Designing a nanobody against an XRE family transcriptional regulator

The target is an XRE family transcriptional regulator from Hyphomicrobiales.

Target sequence: MRLSGRQVGEVIGVSPATVSRLRSEGYRLEPGTKPFELAVLFVRLYRALDAMTGGDDAVSAAWLAAPNLALDAVPAERIRTVSGLLDVIAYLDARRARV

Starting nanobody, numbered sequentially along the chain: QVQLQESGGGLVQAGGSLRLSCAASGSIITIYNTGWYRQAPGKQRELLASILIRDMIQYADSVKDRFTISRDNAKNTVYLQINSLKPEDTAVYYCNSVIRSGSSPLETYWGQGTQVTVSS

A model of the two together, with the target as the first chain:
């Protein structure tokens, strides 16, 4: 499972309706803007989680909400900053490479 | 209806070992995440080890050389092997698991805890 449209919108500064359209090929934010750059990173997070959880948004949300010892943080809290979002993405990419 | 139960605690001499069990019962479809915690009197609950989806295993630095987490899916049970025990390991040990059951949405469940006491 993914984060709710509301949760994603709060992180990247866009409406829940816009988050829903990011899942489709038909919506584009202006390239080079802060919301666009964050949206790209959030799509990468979603794809990394989806690969780990087998496409179950509820499991992905549970993973984000649980304390993570390797990140020394709750991932859902860490992704509220750009640096934290990058760290979580890197963590997930590294785990996929190892397993 | 879904319940978690810890077992395997007890009194043990310093340097000894115990194997704790976290058994899930009820209408269980899938167990996704399990974490082992401990809480000593007057202290905050501390995450020690977890086994996440796809067998992603993590340990707190304080225990990574002495504790081992494993899972037996056929028994819906997660184990924590705790070796080289020290008096400071004395605590109530808890597990939690994120579980999908047939009668409710995905939820987090906690066990009641099992006491581990390490004598010098």

Every structure here, and every gain, loss or lack of change in binding, is a computed estimate and not a measurement.

The binder's V98, in CDR3, rests against A62 on a target helix. What happens to predicted binding in the V98->I mutant?

Result: It likely rises greatly, and this mutant becomes the baseline. I98 keeps the target's A62 and also reaches A65 and A66. The pose shifts, bringing the binder's Y32 onto target A58 and its L52 onto target W63. Binder R54 leaves target M52, binder M56 leaves target R95, and the salt bridge from binder R100 to target D56 is lost. The extra carbon probably fits this alanine-rich surface better, outweighing those losses.

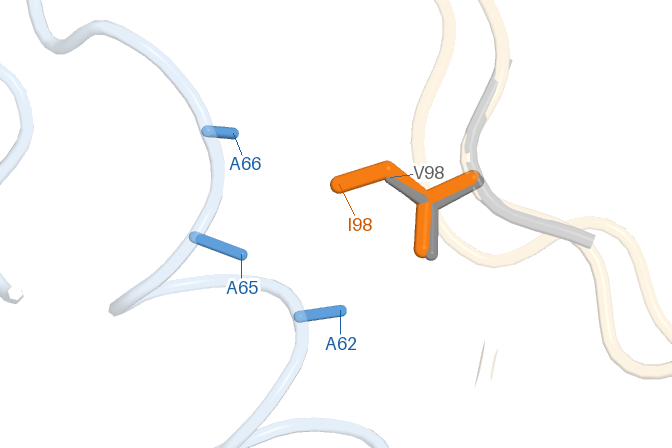
V98->I beside target A62, A65 and A66, with the old binder laid onto the new pose, the old side chain gray, the new one orange and target residues blue. In every panel, a dashed line is a polar contact in that particular model; a bond that most other predictions lack is treated as absent in the text.

Consider Q58->E in CDR2. The binder's glutamine hydrogen-bonds to the target's N68, Y91 and L69 backbone, and also lies against L69. Is the replacement expected to raise, lower or preserve binding?

Result: It lowers predicted binding sharply, and no reliable pose emerges. Glutamate is nearly the same shape, but it cannot donate hydrogen bonds as the amide does, and its charge is probably costly to bury against this target loop.

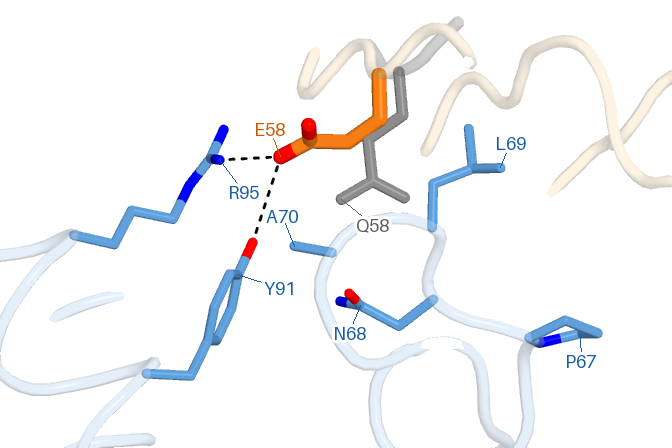
Q58->E with target N68, L69, Y91 and nearby residues.

The binder's S104, in CDR3, has no lasting contact with the target. Would S104->N be predicted to mature affinity?

Result: No, computed affinity stays about flat, and the baseline keeps serine. Asparagine makes no lasting contact either, so this exchange of small polar residues seems to matter little.

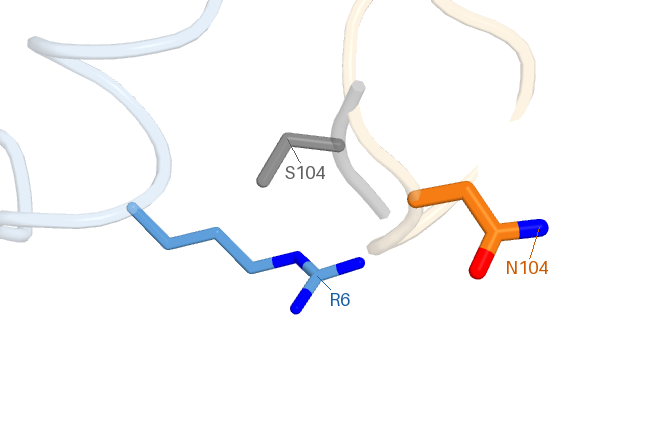
S104->N with target R6.

Also in CDR3, the binder's L106 sits against the target's A62. How does predicted binding respond to L106->N?

Result: It likely goes down. N106 gives up that packing for a hydrogen bond to the backbone of target A58. The binder's N33 and R54 gain hydrogen bonds to the target backbone, and its I53 replaces L52 against target W63. The new polar contacts apparently do not repay the loss of leucine's nonpolar cover.

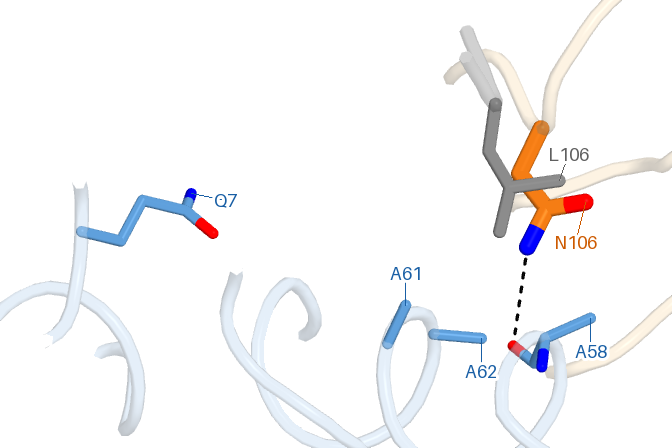
L106->N with target A58, A61 and A62.

Consider L52->V, at a CDR2 leucine of the binder that touches the target's A62 and W63. Should modelled binding rise, fall or hold?

Result: It falls steeply in the model, leaving no dependable pose. Valine is still hydrophobic, but it is shorter and branches next to the backbone, so it probably cannot fill the space that leucine does.

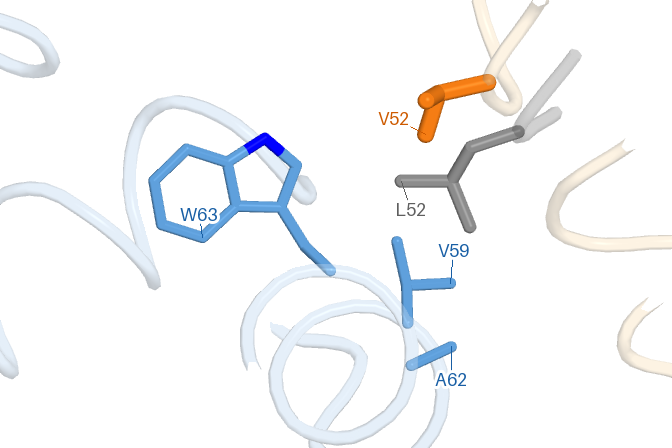
L52->V with target V59, A62 and W63.

The binder's Y32, in CDR1, lies across the target's A58, V59 and A62. Would Y32->E count as an affinity-maturing replacement in the predictions?

Result: No, predicted affinity erodes badly. Of those target residues, E32 keeps only V59. Elsewhere the binder's I53 takes over target W63 from L52, while its M56 meets target R95 and its L106 meets target A58. A charged side chain is probably a poor substitute for a broad ring on this nonpolar stretch of helix.

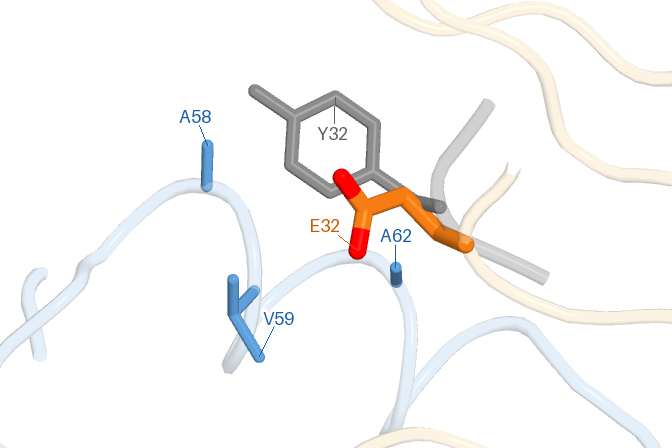
Y32->E with target A58, V59 and A62.

In CDR2, the binder's I53 contacts the target's V59. What is expected of binding in the I53->T mutant?

Result: It likely goes up, and T53 joins I98 in the baseline. Threonine touches the same V59 and nothing else changes, so the contacts do not explain the gain. A smaller, more polar side chain may simply suit a partly exposed position.

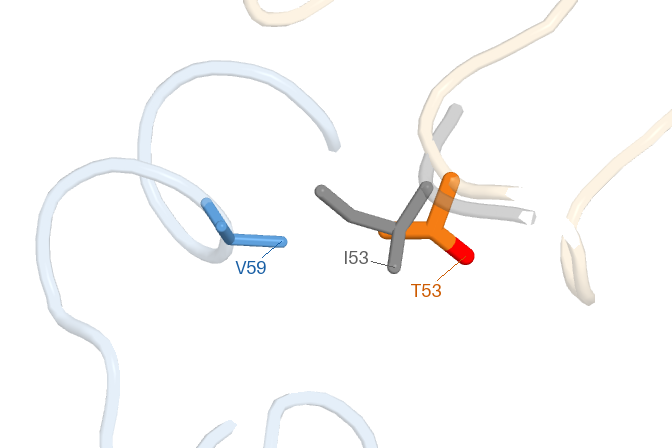
I53->T with target V59.

Consider L106->G. In the current baseline, this binder leucine covers the target's A61 and A62. Does the replacement raise, lower or preserve predicted binding?

Result: It lowers the prediction. Glycine has no sustained contact with the target, and the binder's L52 also loses target A62. Together with the asparagine mutant, this suggests that the position needs a nonpolar side chain long enough to reach the helix.

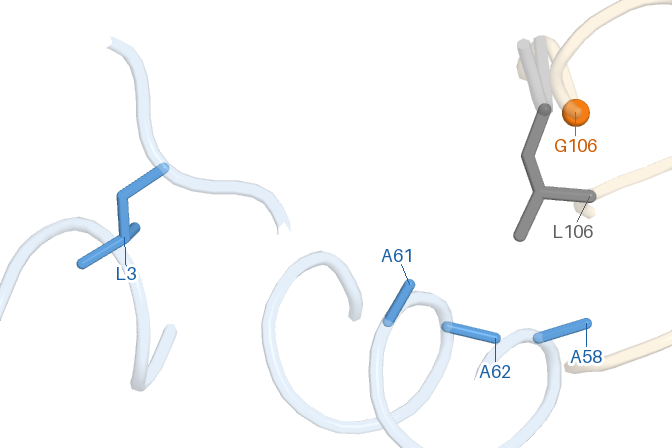
L106->G with target A58, A61 and A62.

Would Y32->D, at the binder tyrosine that spans the target's A58, V59 and A62, be expected to mature affinity?

Result: No, computed affinity drops heavily, and the model finds no convincing pose. Like glutamate, aspartate removes the ring and offers a charge to small hydrophobic side chains, and it has even less reach.

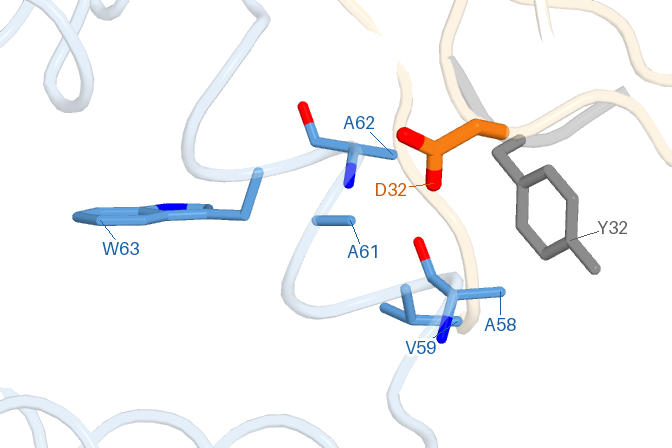
Y32->D laid onto the earlier design's pose, with target A58, V59 and A62.

The binder's I98 meets the target's A62, A65 and A66. What happens to modelled binding with I98->L?

Result: It likely declines. L98 holds the target's A62 and A65 but misses A66. The binder's framework residue L47 also loses target P67, and its L52 loses target A62. Leucine and isoleucine are the same size, so shape appears decisive: isoleucine reaches A66, which neither valine nor leucine does.

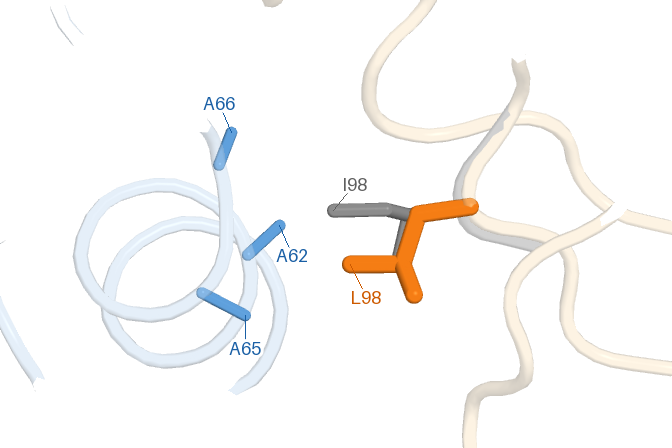
I98->L with target A62, A65 and A66.

Consider L52->R, with the binder's leucine now nestled against the target's V59, A62 and W63. Will predicted binding climb, drop or stay level?

Result: It is predicted to drop a long way, and the mutant settles into no trustworthy pose. Arginine probably forces a long, charged side chain into a snug hydrophobic site.

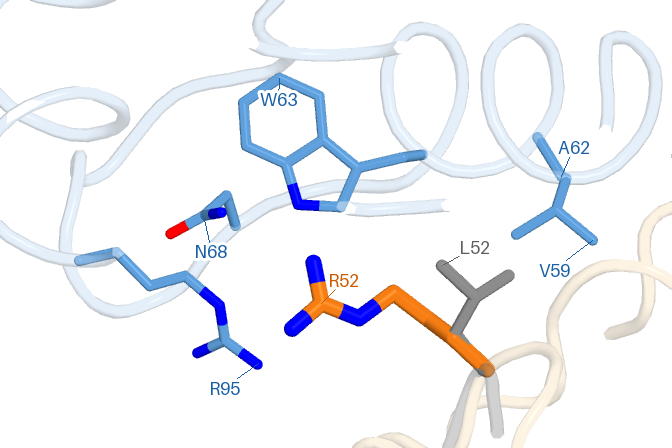
L52->R laid onto the earlier design's pose, with target V59, A62 and W63.

Y32->S puts a small, uncharged residue where the binder's ring covers the target's A58, V59 and A62. Do the predictions show affinity maturing?

Result: No, predicted affinity is much weaker. S32 only grazes the target's V59 and A62. Since a neutral residue also fares badly, charge alone is unlikely to explain the acidic mutants, and the missing ring is the probable common cause.

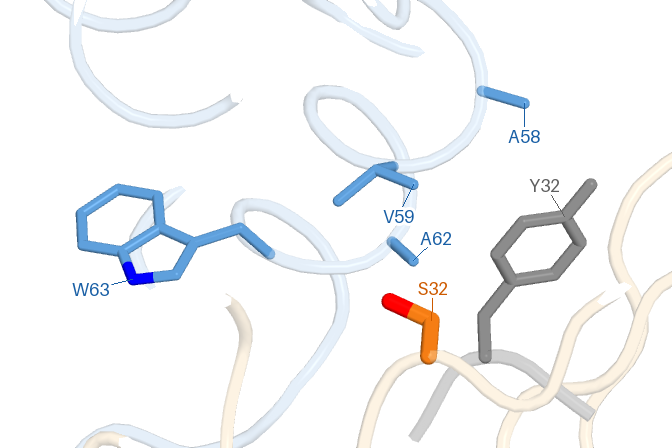
Y32->S with target A58, V59 and A62.

L52->F swaps the binder leucine touching the target's V59, A62 and W63 for an aromatic residue. Where does predicted binding go?

Result: It likely goes down, though less than with valine or arginine. F52 keeps the target's W63 and reaches A66, but lets go of V59 and A62. Hydrophobicity alone seems insufficient, as the rigid ring fits the site differently from leucine.

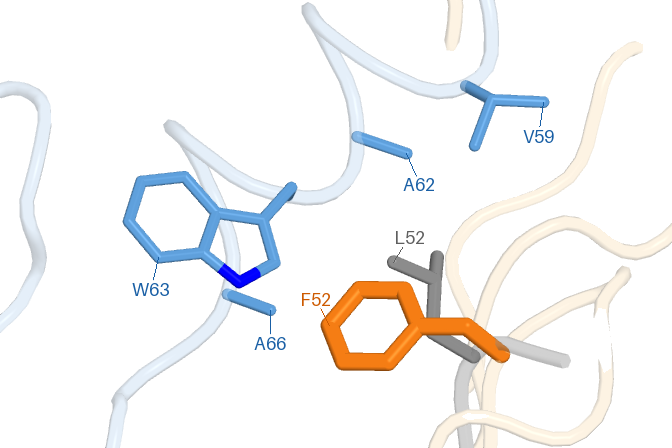
L52->F with target V59, A62, W63 and A66.

Consider M56->Y in CDR2, where the binder's methionine touches only the target's M52. Is binding predicted to strengthen, weaken or hold steady?

Result: It strengthens in the model, and Y56 enters the baseline alongside T53 and I98. The tyrosine lies against the target's M52, W63 and R95 and hydrogen-bonds to its W63, N68 and Y91. The binder's neighboring D55 adds a backbone hydrogen bond to target R95. Tyrosine probably suits this mixed site because its ring supplies packing while its hydroxyl serves the polar groups.

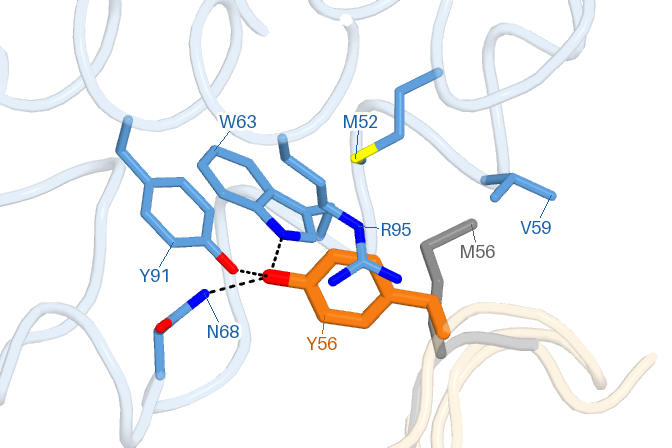
M56->Y with target M52, W63, N68, Y91 and R95.

The binder's new Y56 contacts the target's M52, W63, N68, Y91 and R95. Would Y56->E be predicted to mature affinity?

Result: No, modelled affinity suffers a large loss. E56 forms a salt bridge with the target's R95, hydrogen-bonds to its W63 and Y91, and rests against Y91 and R95, but it loses M52, N68 and the packing on W63. The binder's L52 comes off target V59 and W63 as T53 moves onto them, N33 gains a hydrogen bond to the target backbone, and D55 loses its bond to target R95. The salt bridge apparently cannot make up for the ring and the disturbed packing nearby.

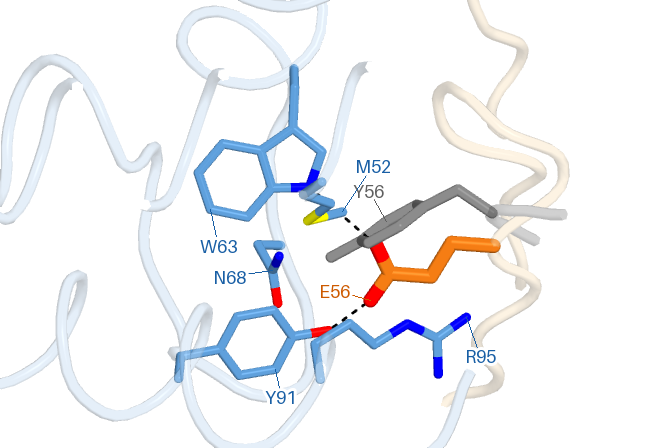
Y56->E with target M52, W63, N68, Y91 and R95.

In CDR1, the binder's N33 just brushes the target's A62 and A66. What happens to computed binding in the N33->Y mutant?

Result: It likely stays about the same, and the baseline retains asparagine. Y33 settles on target A66, but the binder's adjacent Y32 loses target A62. The gain and the loss may roughly cancel.

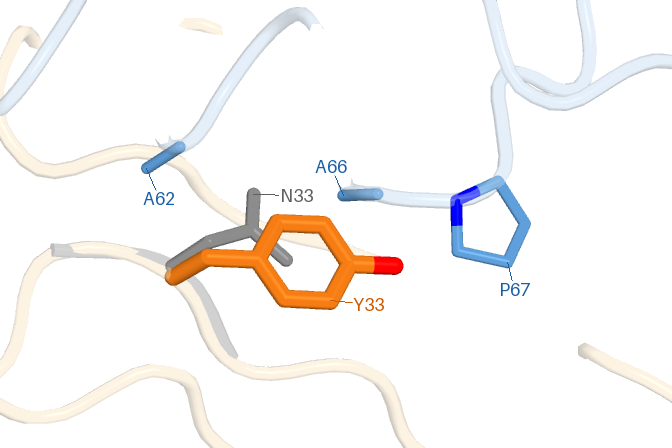
N33->Y with target A62, A66 and P67.

Consider T30->E, at a CDR1 residue of the binder with no persistent target contact. Does it raise, lower or preserve expected binding?

Result: It lowers expected binding greatly, although E30 also stays clear of the target. The binder's Y56 loses its hydrogen bonds to target W63 and N68, and its D55 loses the bond to target R95. Meanwhile binder T53 gains contact with target V59, and binder Q58 bonds to target Y91. The effect seems indirect, perhaps through loop shape or charge, but the contacts do not reveal the cause.

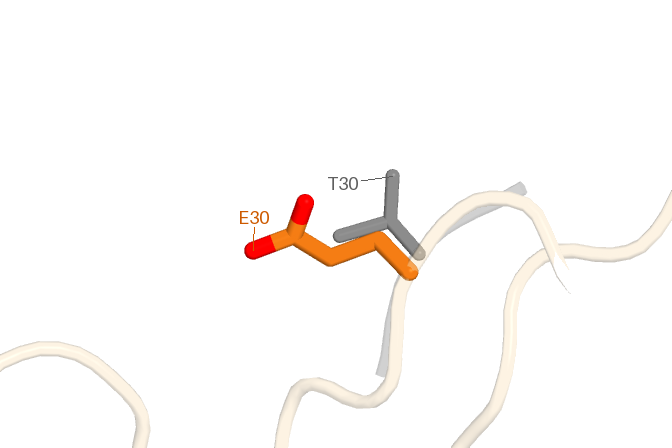
T30->E, with no target residue close enough to be drawn.

Y32->R places a long, positive side chain where the binder's tyrosine contacts the target's A58, V59 and A62. Is this an affinity-maturing replacement, according to the predictions?

Result: No, predicted affinity erodes severely, and no credible pose is found. Acidic, basic and small polar residues all fare poorly here, which suggests that the helix needs the ring's flat, largely nonpolar face.

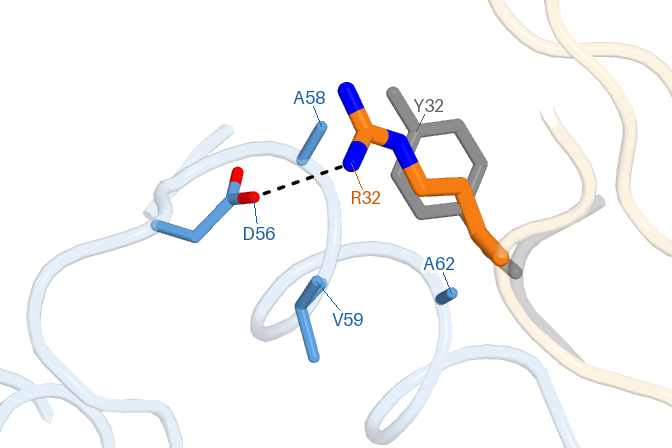
Y32->R with target D56, A58, V59 and A62.

The best design overall carries I53->T + M56->Y + V98->I. It is predicted to bind far better than the starting nanobody, and its modelled interface is of moderate confidence.

Final sequence: QVQLQESGGGLVQAGGSLRLSCAASGSIITIYNTGWYRQAPGKQRELLASILTRDYIQYADSVKDRFTISRDNAKNTVYLQINSLKPEDTAVYYCNSIIRSGSSPLETYWGQGTQVTVSS

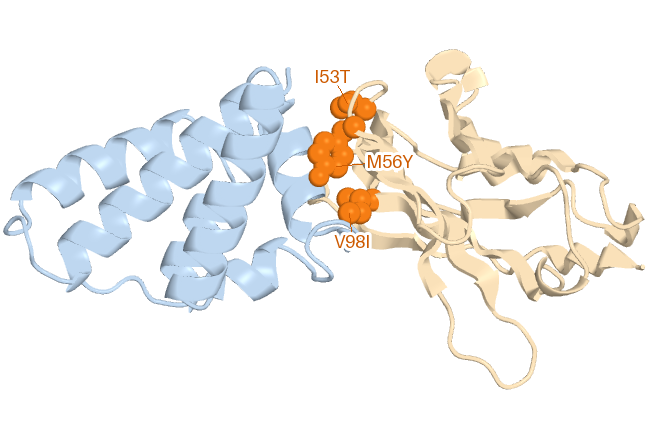
The final complex, with the target pale blue, the binder pale orange and the side chains that differ from the start shown as orange spheres.

What does this target want from a binder? The predictions favor closely fitted, mostly nonpolar cover over the target's surface from A58 to A66. On the binder, that means the ring of Y32, leucine at 52, isoleucine at 98 and a nonpolar side chain such as leucine at 106, with framework L47 resting on the target's P67 and L69. Around the target's N68, Y91 and R95, they favor neutral hydrogen-bonding groups: the amide of binder Q58, the backbone of binder D55, and tyrosine at binder position 56, which also packs against the target's M52 and W63. Threonine is preferred to isoleucine at binder position 53, for reasons the contacts leave unclear, while positions 33 and 104 tolerate the replacements tried.

The predictions argue against the charged residues tried at binder positions 32, 52, 56 and 58, even where a salt bridge forms, and against glutamate at 30, which lies away from the target. They also disfavor shrinking the side chains at 32, 52 and 106, and treating hydrophobic residues as interchangeable at 52 and 98, where exact shape appears to count.